The target is a CYTH domain-containing protein from Eubacteriales.

Target sequence: MSIEVELKLKIRDKAEITASLKQLGFTEEELVVETDTYYTAAHHDFAALDEALRIRTVENLHTKEQSAVITYKGAKLDQTSMTRKELETEIGDAETGREILEYIGFVPVPPVEKQRQYWKNGTITACVDNVKGLGDYLELEILADEEAQREEALEKLERILNQLGYCMQDTTRTSYLSMLMCRQQAKE

Starting minibinder: RLLAGGVTEDELKDALKDFLEERFGDDDDDFDFNDDLFDGNPDDEDYVKSSASFLDDDDESFLILAFVYRGNIVNAVINSDGNVAFFLQEPV

Modelled complex:
Amino acid sequence: MSIEVELKLKIRDKAEITASLKQLGFTEEELVVETDTYYTAAHHDFAALDEALRIRTVENLHTKEQSAVITYKGAKLDQTSMTRKELETEIGDAETGREILEYIGFVPVPPVEKQRQYWKNGTITACVDNVKGLGDYLELEILADEEAQREEALEKLERILNQLGYCMQDTTRTSYLSMLMCRQQAKE
Amino acid sequence: RLLAGGVTEDELKDALKDFLEERFGDDDDDFDFNDDLFDGNPDDEDYVKSSASFLDDDDESFLILAFVYRGNIVNAVINSDGNVAFFLQEPV
């Protein structure tokens, strides 16, 4: 069973990171704008049920192709599993999807919009993001074959992070939504 | 009463009042959030319409409270650290 190991951090200079990623052998992939809106409802309290419901829109900035996807994530299957039932399908119009959910009592969460440049090197993915309202961030991700290899995977990511001029203390587990909420209060 | 992130009901009411004054320019003392805000009485102009929570991709939990204010739905989002944000829900 593969697992995902990932790191997230704010970066100071997107052009410098881009040059460093190229130097490290990463290949440039898609450039997209992603907008995520989560939903919940009093009659179906998703977090209390350990579930999630999301509409994501994606625009590929090179091809101008647009898509919208609705995703349901179910509760974890047991106490030791990180596995969830996942149902996902394309929808023809995100606004219509939003209206359908809202007419039946769902509440939208403020969306998080980001421009994301994908970079890949084998099993390692780097995402260079501009998060609307926050600035530039880097996400590093590696797939490990099994849980026993988690520490080795993290060490690989740390080495890449150091080669990019950062350290583990620069990383955060804070969601972008929480960052946006905190930044808005500080501006006042 | 405590809400998410250690935010009290009174703290939320104060923050909501500040948001409504800024957004709508209303400093009139006629509206009062001291009634039972959480009873869901639709005869009240300002009441909690619904309460729910969600998880995001980072498995962070957020509380959402939907308030009715003069026919508008105002959503309060509270994170696990006690940060509060408000937004107007677009009508359908």

Every structure and binding outcome here is a computational prediction, not a measurement.

## Trial 1: Asp57, Val77, Asn83

D57N/V77L/N83F is predicted to weaken binding greatly. In the starting binder, loop residue Asp57 forms salt bridges with the target's Arg54, Arg56 and Lys73, while Val77 and Asn83 rest against target Met181. Removing the charge facing that basic cluster is a plausible cause, but the variant has no reliable pose to inspect.

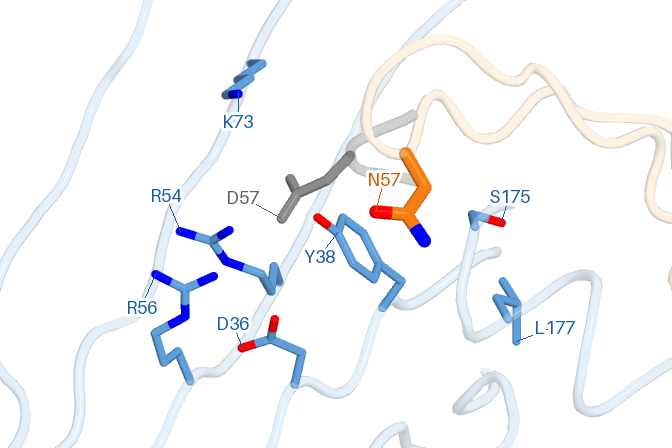
D57N near target Tyr38, Arg54, Arg56 and Lys73, with the old side chain gray, the new one orange and target residues blue. Throughout, dashed lines are the polar contacts of just the one model drawn; a bond that most other predictions lack is treated as absent in the text.

## Trial 2: Ser53, Phe62, Val92

With S53D/F62M/V92A, predicted affinity falls sharply and the docking becomes uncertain. Binder Ser53, in the first strand, hydrogen-bonds to target Asp45, which would probably repel an aspartate. The binder also gives up the Phe62 ring against target Leu177 and Met181, and shortens Val92 beside target Tyr103.

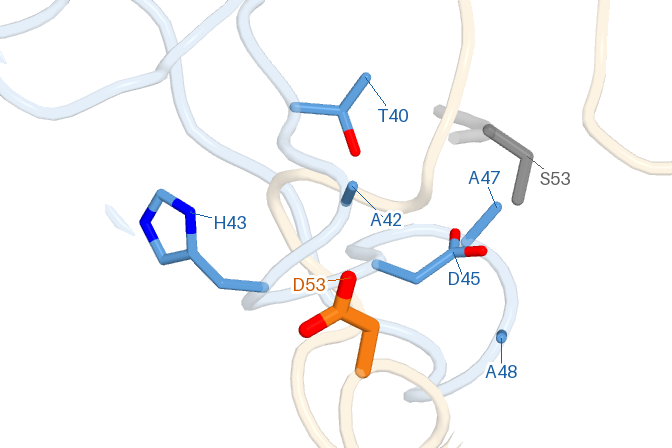
S53D, overlaid on the earlier design's pose, near target Thr40, Asp45 and Ala47.

## Trial 3: Asp44, Asp46, Ala52

D44N/D46V/A52S brings a large predicted gain, and all three substitutions carry forward in the best design so far. Binder Ser52 keeps alanine's packing against target Thr40 and Ala41 and adds a hydrogen bond to Thr40. Its neighbor Ser53 rearranges its bonding to target Ala47 and now packs against it. The new hydroxyl is an attractive explanation, but removing two acidic binder loop residues may also matter, although neither position touches the target consistently.

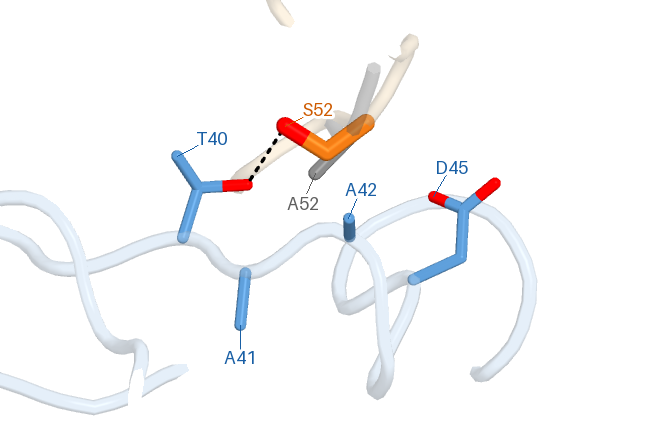
A52S beside target Thr40, Ala41 and Ala42.

## Trial 4: Phe54, Asn79, Phe87

F54L/N79H/F87D is computed to be strongly unfavorable, leaving no dependable pose. Binder Phe54 normally sits among target Tyr38, Thr40, Val109 and Leu177, a site leucine may fill poorly. Aspartate at binder position 87 would put charge against the target's nonpolar Val107 and Pro110, and histidine at 79 may disturb a hydrogen bond to target Ser178.

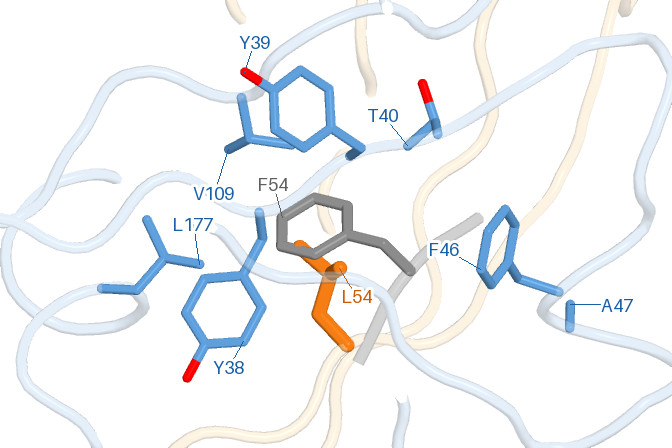
F54L among target Tyr38, Thr40, Val109 and Leu177.

## Trial 5: Ser51, Leu55, Val92

The modelled interface deteriorates badly with S51N/L55W/V92R. Binder Trp55 keeps leucine's partners and extends to target Ala52 and Arg84, yet binder Ser52 loses its hydrogen bond to target Thr40. The bulky indole may be shifting the first strand. Meanwhile binder Arg92 drops valine's contact with target Glu102, and Asn51 remains peripheral.

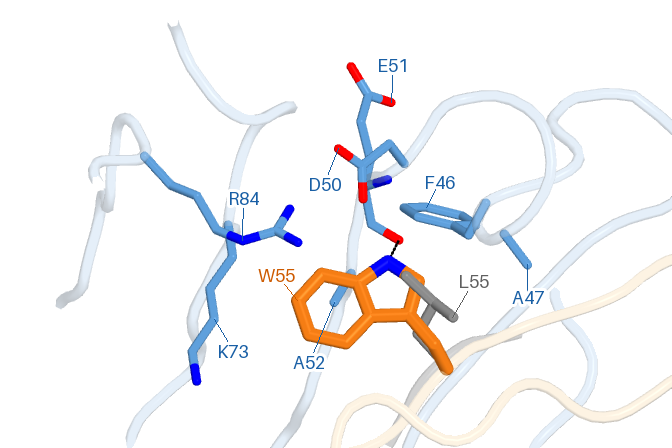
L55W with target Ala47, Asp50, Glu51, Ala52 and Arg84.

## Trial 6: Ser51, Ile78, Phe87

S51T/I78R/F87I gives a large predicted loss, and the binder cannot be placed with confidence. Its Ser51 and Ile78 only graze the target, so contacts say little about them, though arginine might disrupt the binder's own packing. Isoleucine at 87 may cover target Val107 and Pro110 less well than a flat ring.

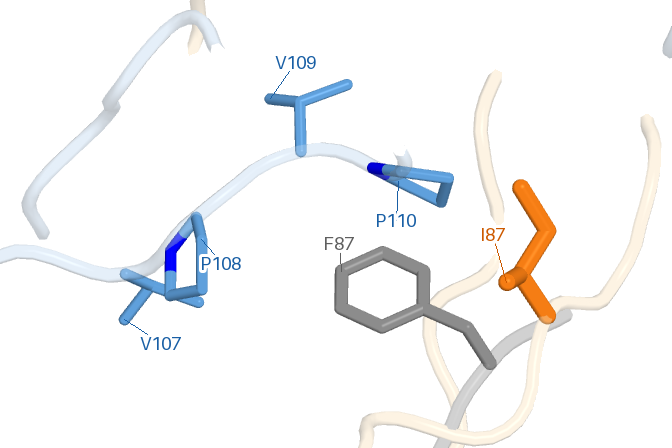
F87I beside target Val107 and Pro110.

## Trial 7: Asn79, Ala85, Phe87

N79D/A85M/F87K is predicted to weaken binding. Binder Asp79 retains the hydrogen bond to target Ser178, and binder Met85 reaches beyond target Met181 to Pro110, Leu180 and Gln184. However, lysine at 87 lets go of target Val107, and binder Ser52 and Ser53 lose hydrogen bonds. The added packing apparently fails to compensate.

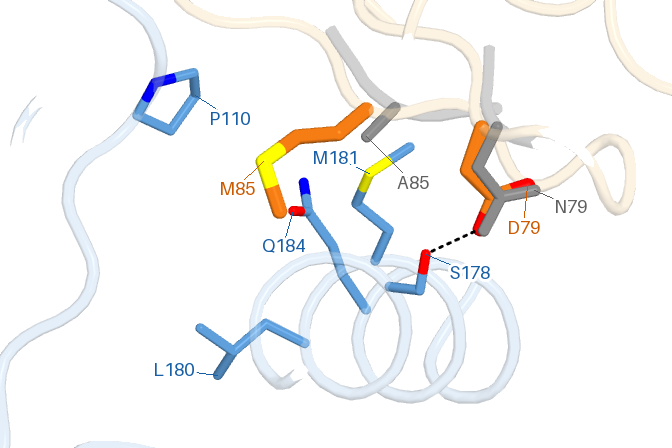
A85M and N79D near target Pro110, Ser178 and Met181.

## Trial 8: Asp59, Ile78, Asn83

Predicted affinity falls steeply with D59E/I78L/N83S. Binder Glu59 preserves the salt bridges to target Lys76 and Arg84, and binder Leu78 stays marginal. The shorter serine at 83, in the fourth strand, loses packing against target Cys182 and a hydrogen bond to Gln185. That may contribute, along with contacts lost by binder Ser53 and Leu55, but these changes hardly explain the size of the drop.

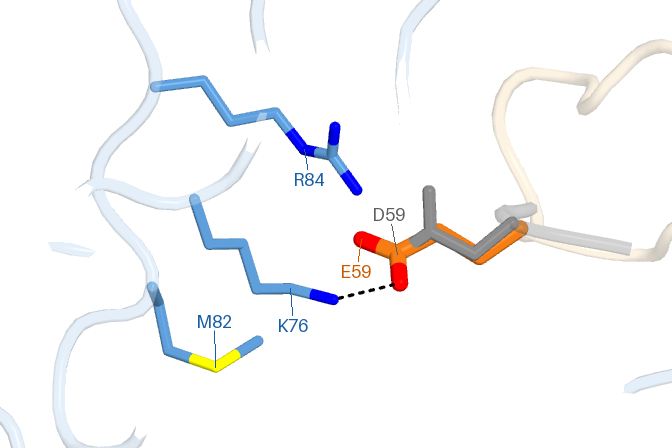
D59E with target Lys76, Met82 and Arg84.

## Trial 9: Ala15, Phe33, Ile64

A15E/F33I/I64L is predicted to strengthen binding, and these substitutions join the best design so far. Glu15, in the binder's first helix, hydrogen-bonds to target Gln185, where alanine made no lasting contact. Binder Leu64 keeps contact with target Thr40 and adds the hydrophobic Val107, while binder Ile33 has no consistent partner on the target. Binder Ser53 also gains bonds to the backbone of target Ala47 and Ala48. No single substitution can be given the credit.

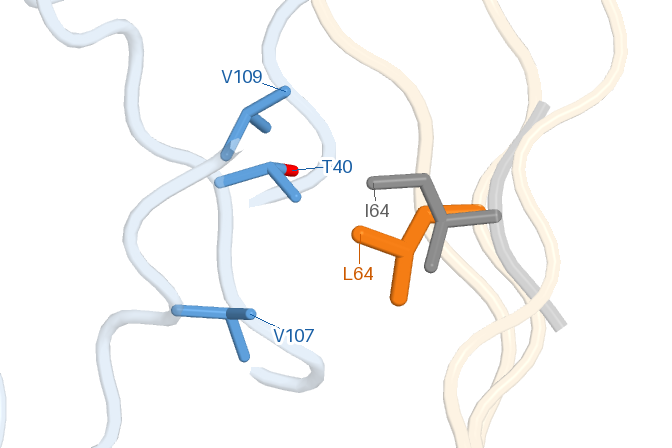
I64L near target Thr40, Val107 and Val109.

## Trial 10: Leu55, Asp56, Phe62

L55V/D56Q/F62S is computed to be unfavorable. Valine no longer reaches target Asp50, glutamine trades a hydrogen bond to target Ser175 for packing against Leu177, and serine abandons the target helix that binder Phe62 covered. New salt bridges from binder Asp57 and Asp58 seem insufficient to offset this.

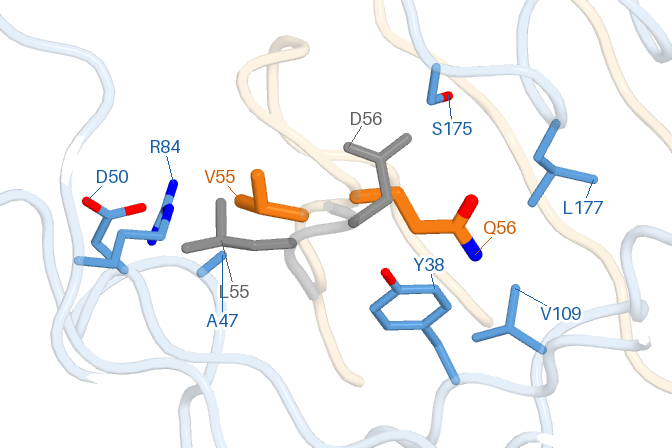
L55V and D56Q with target Tyr38, Ala47, Asp50, Ser175 and Leu177.

## Trial 11: Phe54, Leu55, Glu60

F54D/L55D/E60D produces a severe predicted loss and no trustworthy docking. Carboxylates replace the binder's hydrophobic side chains at target Tyr38, Val109 and Ala47, probably at a desolvation cost, and one would lie near target Asp50. Shortening binder Glu60 may also break its hydrogen bonds to target Ser175 and Ser178.

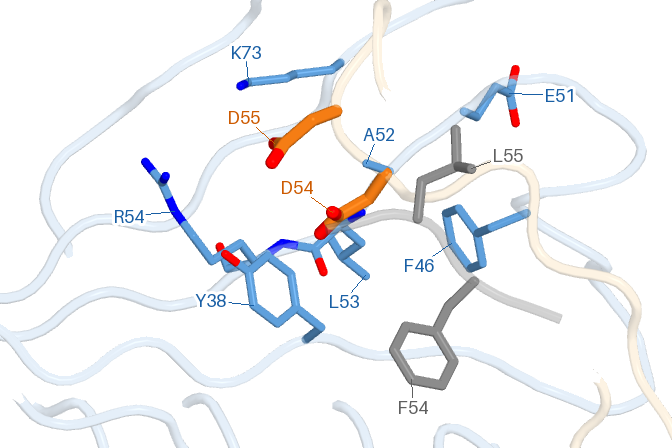
F54D and L55D, superposed on the earlier design's pose, near target Tyr38, Phe46 and Glu51.

## Trial 12: Asp58, Asp59, Val92

With D58R/D59Q/V92F, the modelled interface deteriorates greatly. Binder Asp58 pairs with target Lys8 while lying close to Glu6; arginine swaps the attraction and repulsion. Binder Gln59 manages only a hydrogen bond to target Arg84 in place of salt bridges to Lys76 and Arg84. Although binder Phe92 adds contact with target Glu99, losing negative charge opposite a largely basic surface probably dominates.

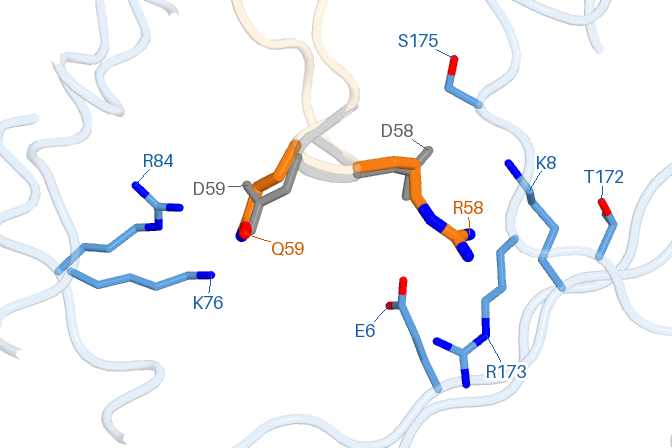
D58R and D59Q among target Glu6, Lys8, Lys76 and Arg84.

## Trial 13: Asp57, Glu60, Phe87

D57P/E60I/F87Y is computed to be highly unfavorable, with the binder's position unresolved. Proline cannot make the salt bridges of binder Asp57 and constrains the loop, while isoleucine has no polar side chain for target Ser175 and Ser178. Any effect of the added hydroxyl at 87 cannot be separated from these.

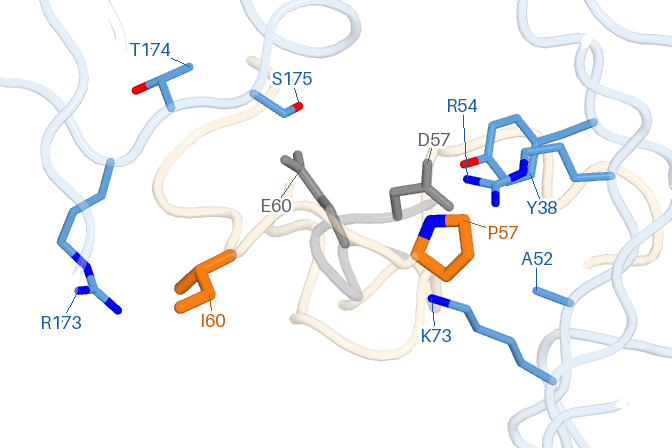
D57P and E60I near target Tyr38, Arg54, Lys73 and Ser175.

## Trial 14: Phe54, Phe62, Asn79

F54K/F62M/N79L is predicted to weaken binding drastically, and no convincing complex emerges. Lysine would bring charge into the mostly nonpolar site of binder Phe54. Along the target helix, methionine replaces a rigid ring with a flexible chain, and leucine cannot reproduce asparagine's hydrogen bond to target Ser178. Each could contribute.

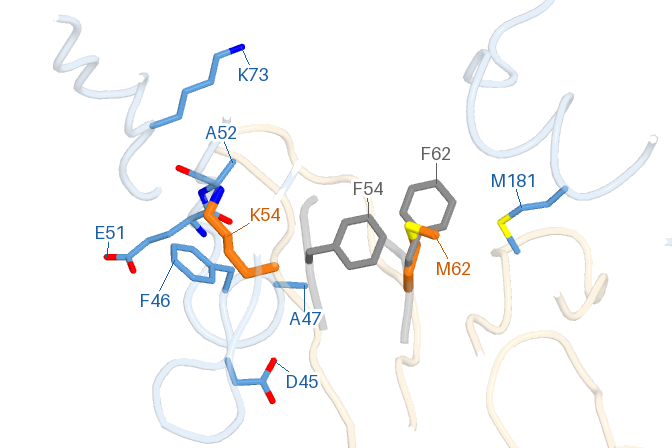
F54K and F62M, placed on the earlier design's pose, with target Phe46, Ala47 and Met181.

## Trial 15: Asp56, Asn79, Glu90

A large predicted loss follows D56E/N79T/E90D, again without a reliable pose. Binder Asp56 and Asn79 hydrogen-bond to target Ser175 and Ser178 respectively, whereas binder Glu90 only brushes the target. Charge is conserved throughout, which suggests that side-chain length and shape matter here.

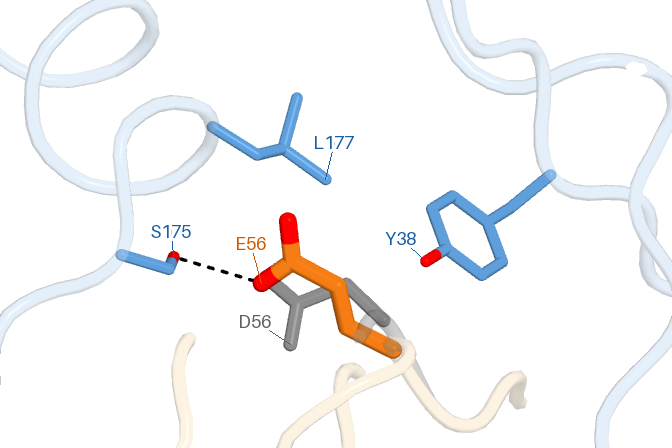
D56E beside target Tyr38, Ser175 and Leu177.

## Trial 16: Asp56, Asp57, Ala85

Under D56G/D57H/A85G, predicted affinity falls heavily. Binder Gly56 and His57 merely skim target Tyr38, and the salt bridges to target Arg54, Arg56 and Lys73 disappear, as does the one from binder Asp58 to target Lys8. Binder Gly85 scarcely reaches target Met181. The lost charge pairing is the likeliest cause, perhaps compounded by glycines loosening the strands.

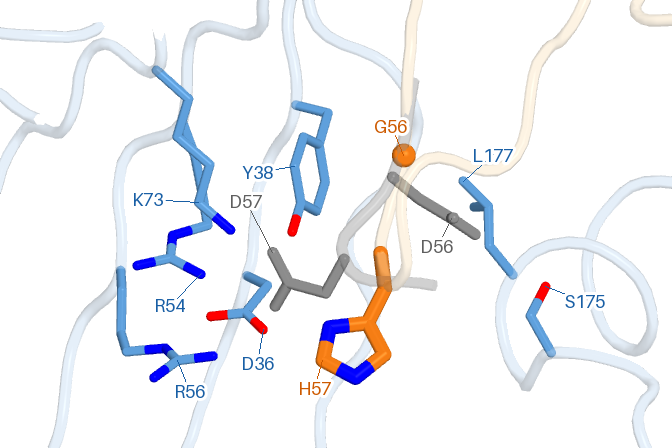
D57H and D56G near target Tyr38, Arg54, Arg56 and Lys73.

## The resulting design

The best design overall comes from trial 9. It carries A15E/F33I/D44N/D46V/A52S/I64L, has a confidently modelled interface and shows a large predicted gain over the start.

Final sequence: RLLAGGVTEDELKDELKDFLEERFGDDDDDFDINDDLFDGNPDNEVYVKSSSSFLDDDDESFLLLAFVYRGNIVNAVINSDGNVAFFLQEPV

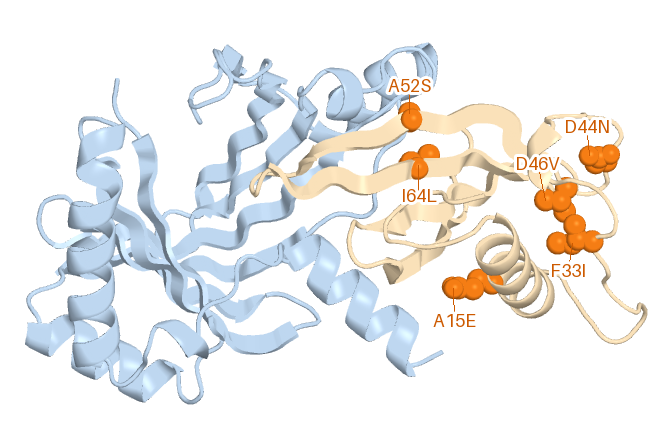
The final complex, with the target pale blue, the binder pale orange and side chains that differ from the start as orange spheres.

## What this target wants

Because substitutions always come in groups, preferences at single positions are inferences. The predictions favor an acidic binder segment facing the target's basic residues: Asp57 for target Arg54, Arg56 and Lys73, Asp58 for target Lys8, and Asp59 for target Lys76 and Arg84.

Alongside it, they favor hydrophobic packing, with binder Phe54 against target Tyr38, Val109 and Leu177, binder Phe62 on the target's Met181 helix, binder Leu55 on target Ala47, and binder Leu64 and Phe87 at target Val107.

They also favor polar side chains of suitable reach. Binder Ser52 and Ser53 hold the target stretch from Thr40 to Ala48, binder Asp56, Glu60 and Asn79 engage target Ser175 and Ser178, and binder Glu15 and Asn83 reach target Gln185.

The predictions argue against neutralizing or reversing the acidic segment, charging or shrinking the hydrophobic anchors, and assuming that conservative swaps are harmless. Extra bulk at binder position 55 or 85 adds contacts, but in both cases accompanies disrupted hydrogen bonding along the first strand and a predicted loss.